# Side-chain swaps in a nanobody against an RNA 2',3'-cyclic phosphodiesterase

The starting design was a 112-residue nanobody (VHH) with no dependable predicted position on its target, an RNA 2',3'-cyclic phosphodiesterase from a gammaproteobacterium. All structures and binding effects here, however plausible, were computed rather than measured.

Target sequence: MSSDNTTRLFFALWPDPATRKRLTALQHTFSGQPGRFNHPHDLHTTLVFLGPVEAERMECVIAAAERVSPHPFSLLLDRCETWKKPRILCCTPATTPPPLTQLVTELEKALSGCGFEPEKRRYTPHVTLARKVQAEAGGQLAQPFSWQVEGFVLAGSGGQGPGPRYRILKKWRADS

Starting nanobody: EVQLVESGGGLVQAGGSLRLSCVASGINSGLDNMAWYRQPPGNERDWVATISDLIISYADSVKGRFTVSRDNAKNTLYLQMNSLEPEDTATYYCWDVDRKIWGQGTLVTVSS

Backbone model:
């Protein structure tokens, strides 16, 4: 059999321009350290990772997301930390807002109908700033900032040289 | 031309303290994103601390013992090092993140 026609997909929160600017400034603060910094337009918080998805399953994935009814919320990002096992520097919230936990739970439940098993680990929201890091950077932000979340996206991997690795395929807005 | 010059290194007994300075010359705009690194003998340069308007961050090995600060009126970055251990022996470098400029280094030796 030839290789399948798959796209690596994930559901995510995608920052607005003001939030992206603050995250990019944090990336710049750490830019002298070893590591591969994510493109500013690839910055996101993953909700559900799907991995390689065949084109035939795309309609099911989209239909599952249509059944989810997200509510708007604030995500307060108040620290950076290094996660040693995946070797990433990330920006994290002090607490996970209940609407965010509910959104992930609803997405996982809907996606199980498409054959995607829920993640077994506790959901821990974060924004990866850099990968392949060796230093143990981290600390409290001098001025924590709120990311006003008004929806979620389906994103895919599609690498295009030095530009962003991800592209947004579909968006869903939260209802107030 | 912009240059960074570290000073304040030397020989100190374990448990002692030193204060390192990094003076930037050839600039008028002050310091923002600055960091300290150290290179132990025979090893790679390791990150120690970062200071910017957004965050002050320390490597786990120095938290609670080292304090980074700036005096932008003097274009000077500081590293206060307390409770020094032999493992802190290294050449210490300042790094200007925005300008991508290293200082020349100052040697700190901590004897047991």
């Amino acid at each position: 059999m030839s290789s399948d026609n798959t796209t690596r997909l994930f559901f995510a929160l995608w920052p607005d321009p003001a939030t992206r600017k603050r995250l990019t400034a944090l990336q710049h603060t750490f830019s002298g350290q070893p590591g591969r910094f994510n493109h500013p337009h690839d910055l996101h918080t993953t909700l559900v990772f799907l991995g390689p998805v065949e084109a035939e399953r795309m309609e099911c994935v989209i239909a599952a997301a249509e059944r989810v009814s997200p509510h708007p919320f604030s995500l307060l990002l108040d620290r950076c930390e290094t996660w040693k096992k995946p070797r990433i520097l990330c920006c994290t919230p002090a607490t996970t807002p209940p609407p965010l936990t509910q959104l992930v739970t609803e997405l996982e439940k809907a996606l199980s109908g498409c054959g995607f098993e829920p993640e077994k680990r506790r959901y821990t929201p974060h924004v990866t700033l850099a990968r392949k890091v060796q230093a143990e950077a981290g600390g409290q932000l001098a001025q924590p900032f709120s990311w006003q979340v008004e929806g979620f996206v389906l994103a895919g991997s599609g690498g295009q040289g030095p530009g962003p690795r991800y592209r947004i395929l579909k968006k869903w807005r939260a209802d107030s | 031309e912009v240059q960074l010059v570290e000073s304040g290194g030397g020989l100190v007994q374990a448990g002692g303290s030193l204060r390192l300075s990094c003076v930037a010359s050839g600039i008028n705009s002050g310091l923002d994103n600055m960091a300290w690194y150290r290179q132990p003998p025979g090893n790679e340069r390791d990150w120690v601390a970062t200071i910017s308007d957004l965050i002050i961050s320390y490597a786990d090995s120095v938290k609670g013992r080292f304090t980074v600060s700036r005096d932008n009126a003097k274009n000077t970055l500081y590293l206060q090092m307390n409770s020094l251990e032999p493992e802190d022996t290294a050449t210490y470098y300042c790094w200007d993140v925005d300008r991508k400029i290293w200082g020349q280094g100052t040697l700190v030796t901590v004897s047991s």

Residues are numbered sequentially along each chain, not by an antibody scheme. Every swap was made in the binder, on the running best at that point.

## Asp98 to Tyr

Compared with the starting design, Asp98 to Tyr produced looser predicted binding. The swap replaced a small acid in CDR3 with a bulky aromatic ring. Neither version docked convincingly, so no contact could explain the loss.

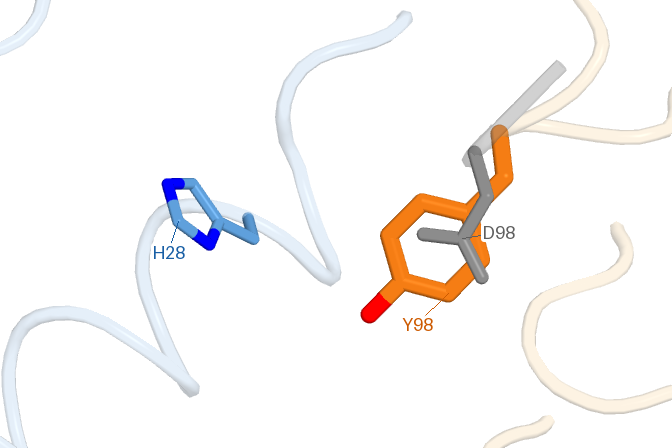
Asp98 to Tyr with the target's His28, showing the old side chain in gray, the new one in orange and target residues in blue. Only one of the repeated predictions is pictured each time, with dashes for its possible hydrogen bonds; the text follows the consensus of the predictions, so the two can differ.

## Thr50 to Ala

Following Thr50 to Ala, predicted binding was reduced. This CDR2 position lost a hydroxyl and a methyl group, but the binder's placement was uncertain before and after, leaving the cause unclear.

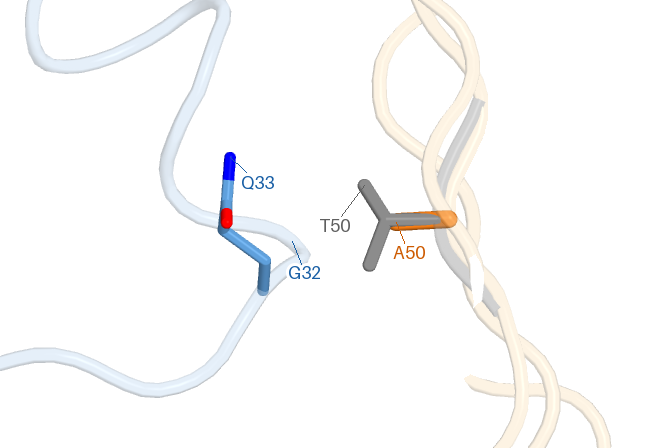
Thr50 to Ala with the target's Gly32 and Gln33, the old binder overlaid on the new pose.

## Ile55 to Met

Ile55 to Met appeared to impair modelled binding. A branched hydrophobic side chain in CDR2 became a longer, more flexible one. Again there was no trustworthy interface to interpret, and the starting design remained the running best.

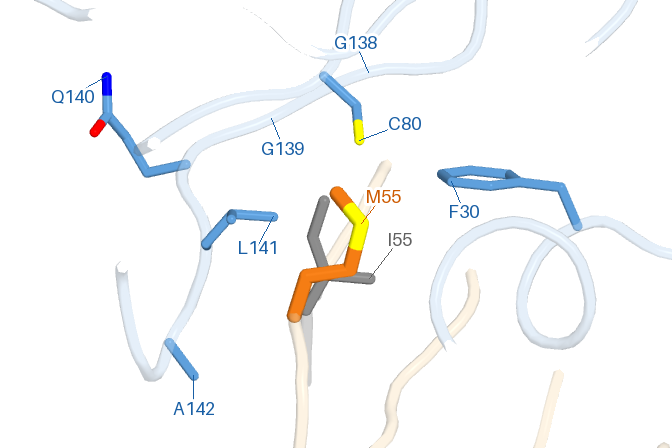
Ile55 to Met with the target's Phe30, Cys80 and Gly138 through Ala142.

## Asn33 to Val

With Asn33 to Val, predicted binding improved. The binder now had a credible placement, with Val33 in CDR1 resting against the target's helical Thr29. A compact nonpolar group probably suited that surface better than an amide, which is costly to bury without hydrogen-bond partners. This became the running best.

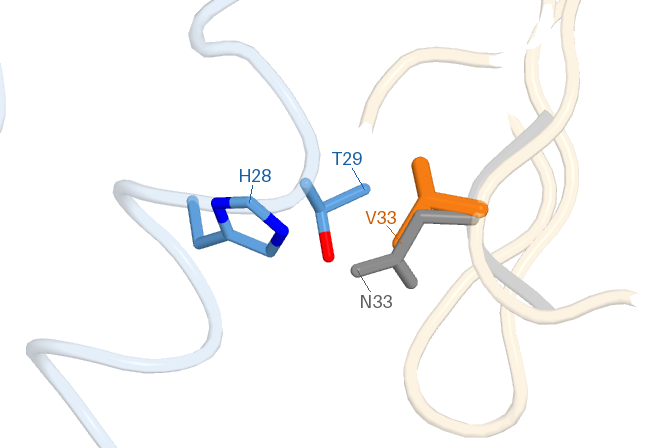
Asn33 to Val with the target's His28 and Thr29.

## Ser52 to Asn

Our model estimated that Ser52 to Asn sharply diminished binding. Ser52 in CDR2 had hydrogen-bonded to the target's Thr29, whereas the Asn variant could not be placed reliably. Asn can also form hydrogen bonds, but its greater size and different geometry may not have fitted so close to the helix.

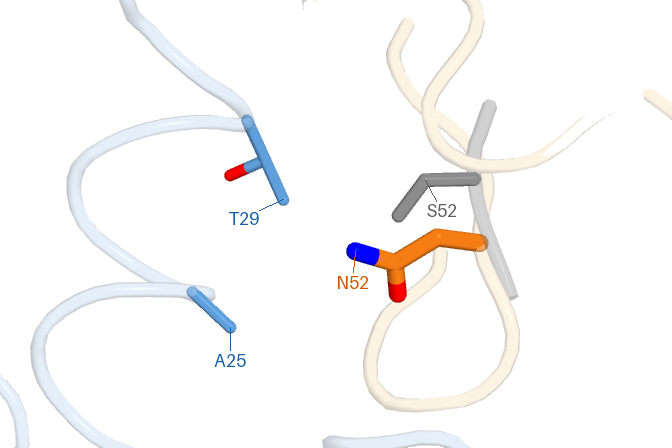
Ser52 to Asn with the target's Ala25 and Thr29.

## Asp98 to Asn

The design with Asp98 to Asn was predicted to underperform the running best by a wide margin. Asp98 had hydrogen-bonded to the target's His28, and with Asn the docking became uncertain. The two side chains are nearly the same size, which suggested that the carboxylate itself mattered.

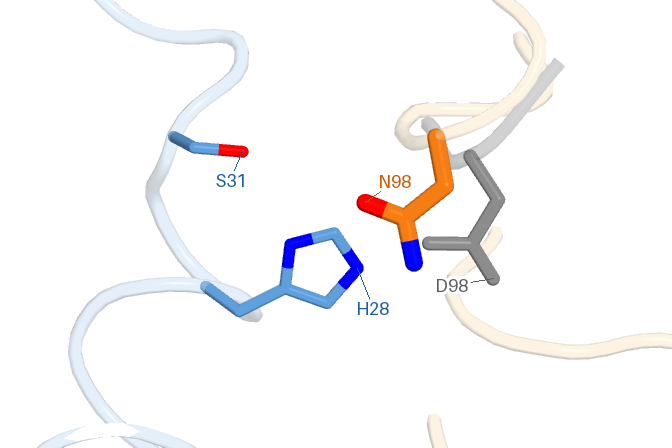
Asp98 to Asn with the target's His28 and Ser31, the variant overlaid on the earlier pose.

## Ile56 to Thr

Ile56 to Thr produced tighter predicted binding than the running best. In CDR2, Ile56 had only grazed the target's Gly138 and Gly139, and Thr56 made similarly faint contact with its Thr29.

The larger changes lay elsewhere. The binder's Val33 moved from the target's Thr29 to His28, its framework Trp47 from Ala137 to Gly32, and its Leu54 from Ala25 to Arg22. The benefit may therefore have come from how the neighbours settled. Thr56 was carried forward alongside Val33.

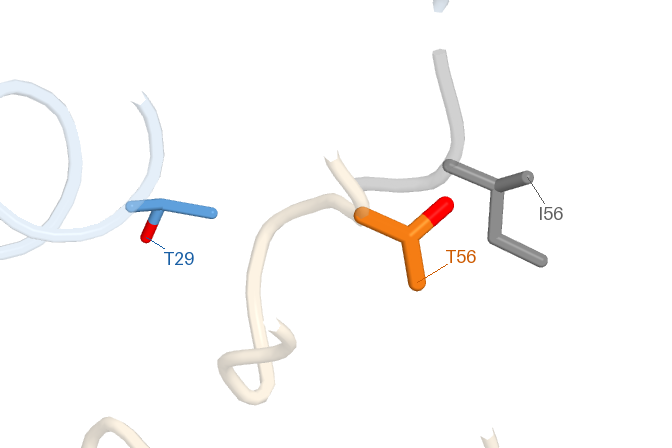
Ile56 to Thr with the target's Thr29.

## Ser52 to Leu

Following Ser52 to Leu, predicted binding was greatly reduced. Ser52 had both nestled against the target's Thr29 and hydrogen-bonded to it, while the Leu variant had no well-defined placement. Leu is larger and lacks a hydroxyl. Together with the Asn result, this pointed to a tight spot suited to a small polar group.

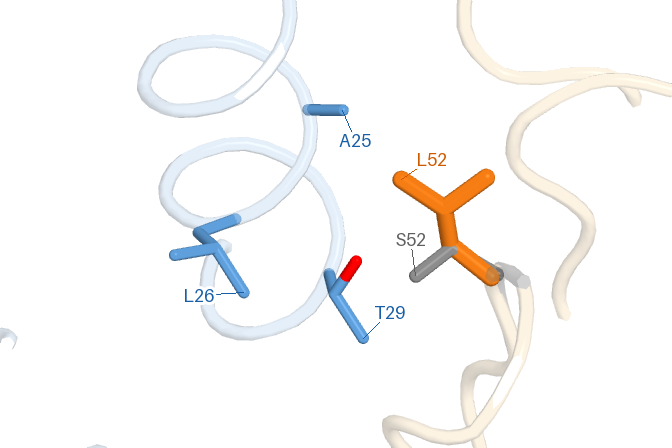
Ser52 to Leu with the target's Ala25, Leu26 and Thr29, the variant overlaid on the earlier pose.

## Leu54 to Met

Leu54 to Met appeared to improve modelled binding. Leu54 in CDR2 had lain against the target's Arg22, Leu26, Gln143 and Phe145, with a backbone-to-backbone hydrogen bond to Ala142. Met54 kept all of these and also reached the target's Ala25. Its unbranched, flexible chain probably filled this largely hydrophobic pocket more completely. The swap joined the running best.

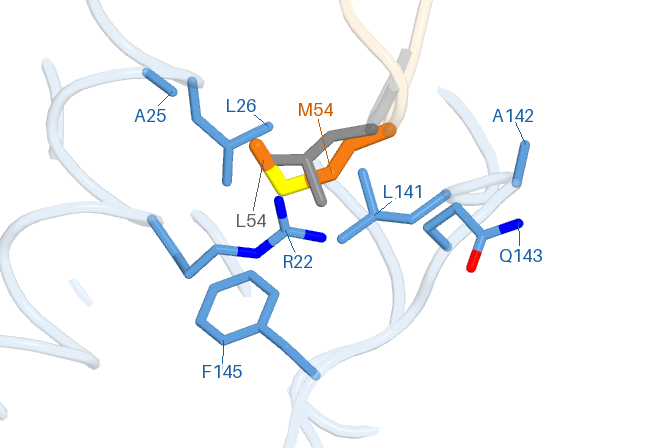
Leu54 to Met with the target's Arg22, Ala25, Leu26, Leu141, Ala142, Gln143 and Phe145.

## Asp98 to Asn with Met54 in place

With Asp98 to Asn on this background, predicted binding weakened sharply. Asn98 still hydrogen-bonded to the target's His28, but the binder shifted. Its Asp53 lost a salt bridge to the target's Arg22, Trp47 left Gly32, and Met54 left Gln143.

The binder's Val33 regained the target's Thr29, but its Asp60 came close to the target's Glu136, a repulsive pairing. Keeping the local hydrogen bond was apparently not enough without the charge at position 98.

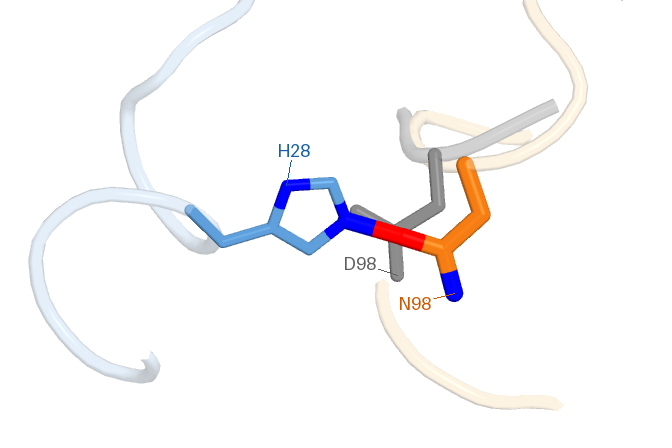
Asp98 to Asn with the target's His28, the old binder overlaid on the new pose.

## Ile55 to Pro

Our model estimated that Ile55 to Pro greatly diminished binding. Ile55 had bridged the target's helical Thr29 and Phe30 and its loop residues Gly138, Gly139 and Leu141. The Pro variant found no convincing position. Proline has less reach and constrains the backbone, so it may have both emptied this site and distorted CDR2.

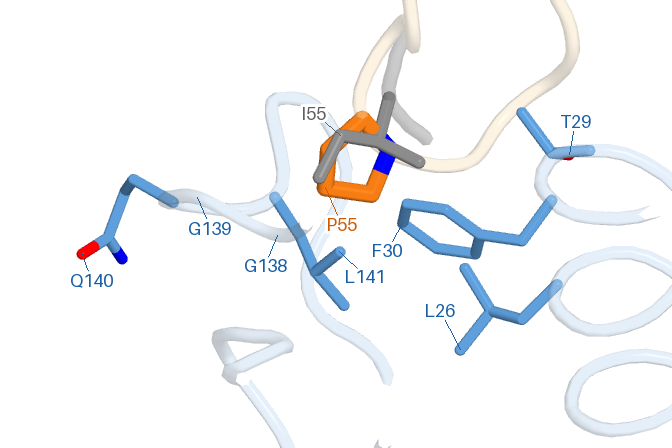
Ile55 to Pro with the target's Leu26, Thr29, Phe30 and Gly138 through Leu141, the variant overlaid on the earlier pose.

## Asp53 to Gln

The design with Asp53 to Gln was predicted to fall far short of the running best. Asp53 in CDR2 had formed a salt bridge with the target's Arg22 and leaned on its Gln143. Neutral Gln53 merely brushed the target's Ala142.

The binder also moved. Its Val33 traded the target's His28 for Thr29, Trp47 traded Gly32 for Ala137, Met54 lost Gln143, and Ile55 picked up Cys80. The charge pair had probably helped hold the earlier orientation.

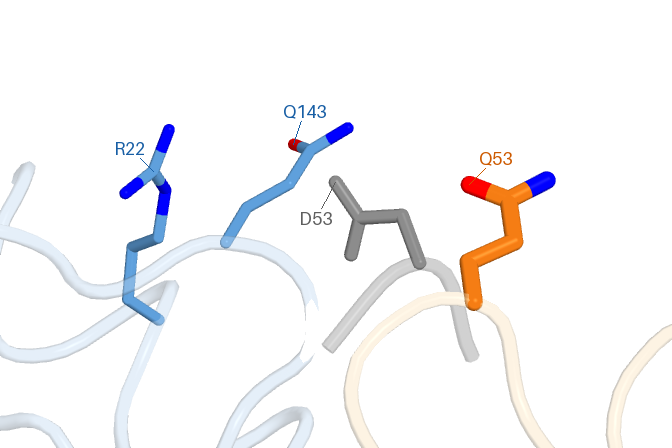
Asp53 to Gln with the target's Arg22 and Gln143.

## Thr50 to Leu

Thr50 to Leu produced looser predicted binding than the running best. Thr50 had sat against the target's Thr29, whereas Leu50 met its Phe30 and Gln33 in a shifted complex.

As in the previous design, the binder's Val33 and Trp47 moved to the target's Thr29 and Ala137, and Ile55 reached Cys80. The salt bridge from the binder's Asp53 to the target's Arg22 broke. The extra bulk seemed to have pushed the binder out of position.

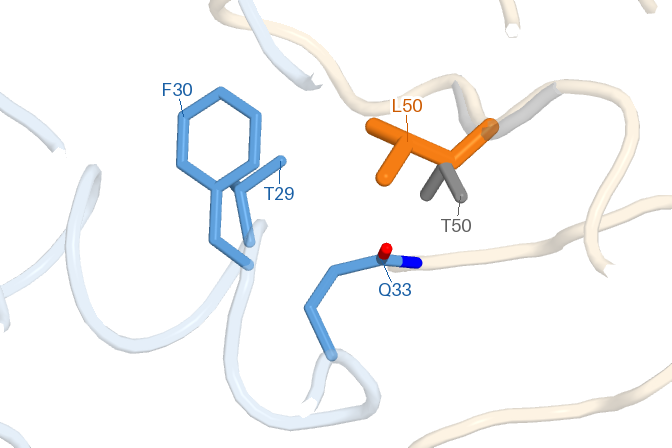
Thr50 to Leu with the target's Thr29, Phe30 and Gln33, the old binder overlaid on the new pose.

## Asp53 to Tyr

Following Asp53 to Tyr, predicted binding was much reduced. Asp53 had paired with the target's Arg22 and touched its Gln143, while the Tyr variant could not be docked reliably. Tyr and Gln are both neutral and larger than Asp, so lost charge, added size or both could have been responsible.

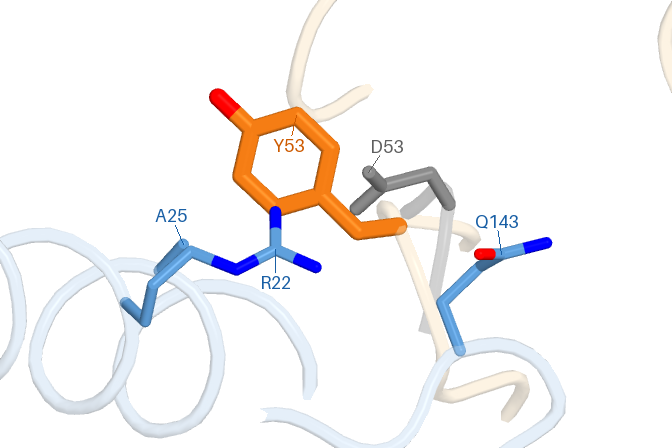
Asp53 to Tyr with the target's Arg22, Ala25 and Gln143, the variant overlaid on the earlier pose.

## Ser52 to Asn with Thr56 and Met54 in place

Ser52 to Asn appeared to impair modelled binding severely here too. Ser52 had hydrogen-bonded to the target's Thr29, and Asn again left the placement unresolved. The nearby CDR2 swaps had apparently not made room for an amide.

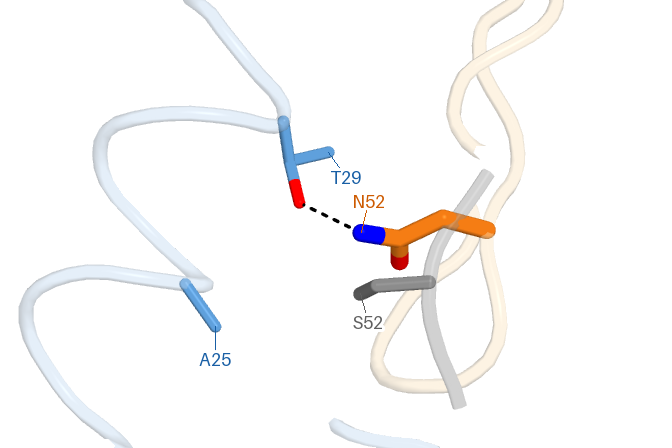
Ser52 to Asn with the target's Ala25 and Thr29.

## Met54 to Gln

With Met54 to Gln, predicted binding weakened greatly. Met54 had filled the pocket around the target's Arg22, Ala25, Leu26, Gln143 and Phe145, and the Gln variant had no dependable docking. Gln is about as long as Met, so the likely problem was putting a polar amide among hydrophobic groups.

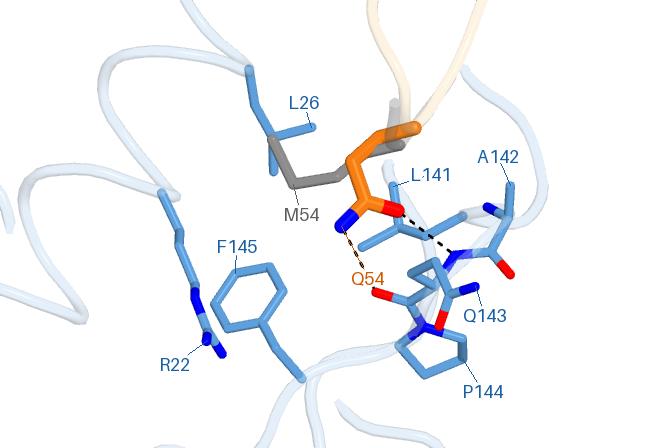
Met54 to Gln with the target's Arg22, Leu26 and Leu141 through Phe145.

## Ile55 to Val

Our model estimated that Ile55 to Val diminished binding. Val55 kept contact with the target's Thr29 and Phe30 but no longer reached its Gly138, Gly139 or Leu141. One carbon less seemed enough to lose the loop side of this site.

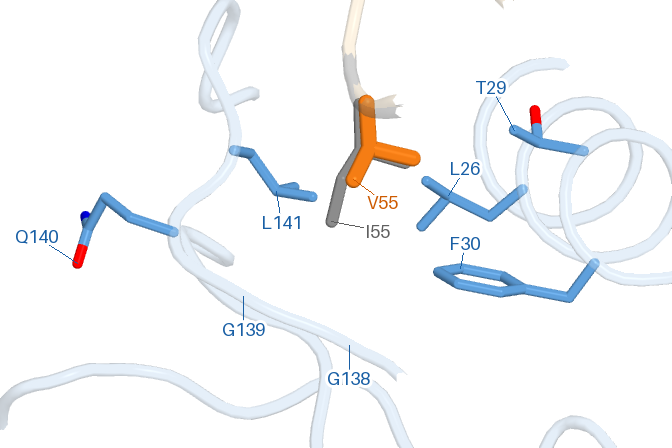
Ile55 to Val with the target's Leu26, Thr29, Phe30 and Gly138 through Leu141.

## Thr50 to Ala with Val33, Met54 and Thr56 in place

The design with Thr50 to Ala was predicted to outperform the running best, and the swap was kept. Ala50 touched the target's Thr29 as Thr50 had, and the binder's Val33 regained contact with that residue too. A smaller side chain may have let the helix sit closer.

The same swap had lowered predicted binding in the starting design, so its benefit seemed to depend on the interface established since then.

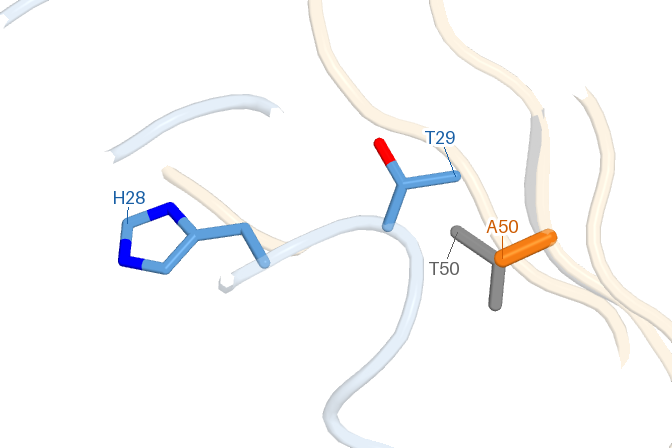
Thr50 to Ala with the target's His28 and Thr29.

## The best design and what the target wants

The best design combined Asn33 to Val, Thr50 to Ala, Leu54 to Met and Ile56 to Thr. It had a confidently modelled interface and far better predicted binding than the start.

Final nanobody: EVQLVESGGGLVQAGGSLRLSCVASGINSGLDVMAWYRQPPGNERDWVAAISDMITSYADSVKGRFTVSRDNAKNTLYLQMNSLEPEDTATYYCWDVDRKIWGQGTLVTVSS

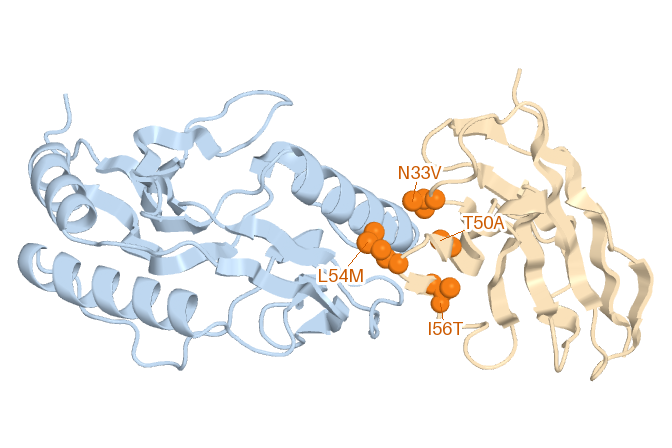
The whole final complex, with the target in pale blue, the binder in pale orange and the side chains that differ from the start as orange spheres.

CDR2 carried most of the interface, against the target's helical stretch from Arg22 to Phe30 and its loop from Gly138 to Gln143. The binder's Trp47, Ser57, Tyr58, Lys63 and Val97 added contacts but were never varied.

Around the target's Thr29, the predictions favored compact binder residues: Val33, a hydrogen-bonding Ser52 and, with the other swaps present, Ala50. They favored hydrophobic residues with enough reach in the two neighbouring sites, Met54 toward the target's Leu26 and Phe145 and Ile55 between its Phe30 and Leu141. They also favored two acids on the binder, Asp53 for the target's Arg22 and Asp98 for its His28. Thr was preferred over Ile at position 56, though it made little direct contact.

The changes to avoid, by these predictions, were extra bulk at binder positions 50 and 52, a polar amide at 54, a shorter side chain or proline at 55, and neutral replacements for either acid.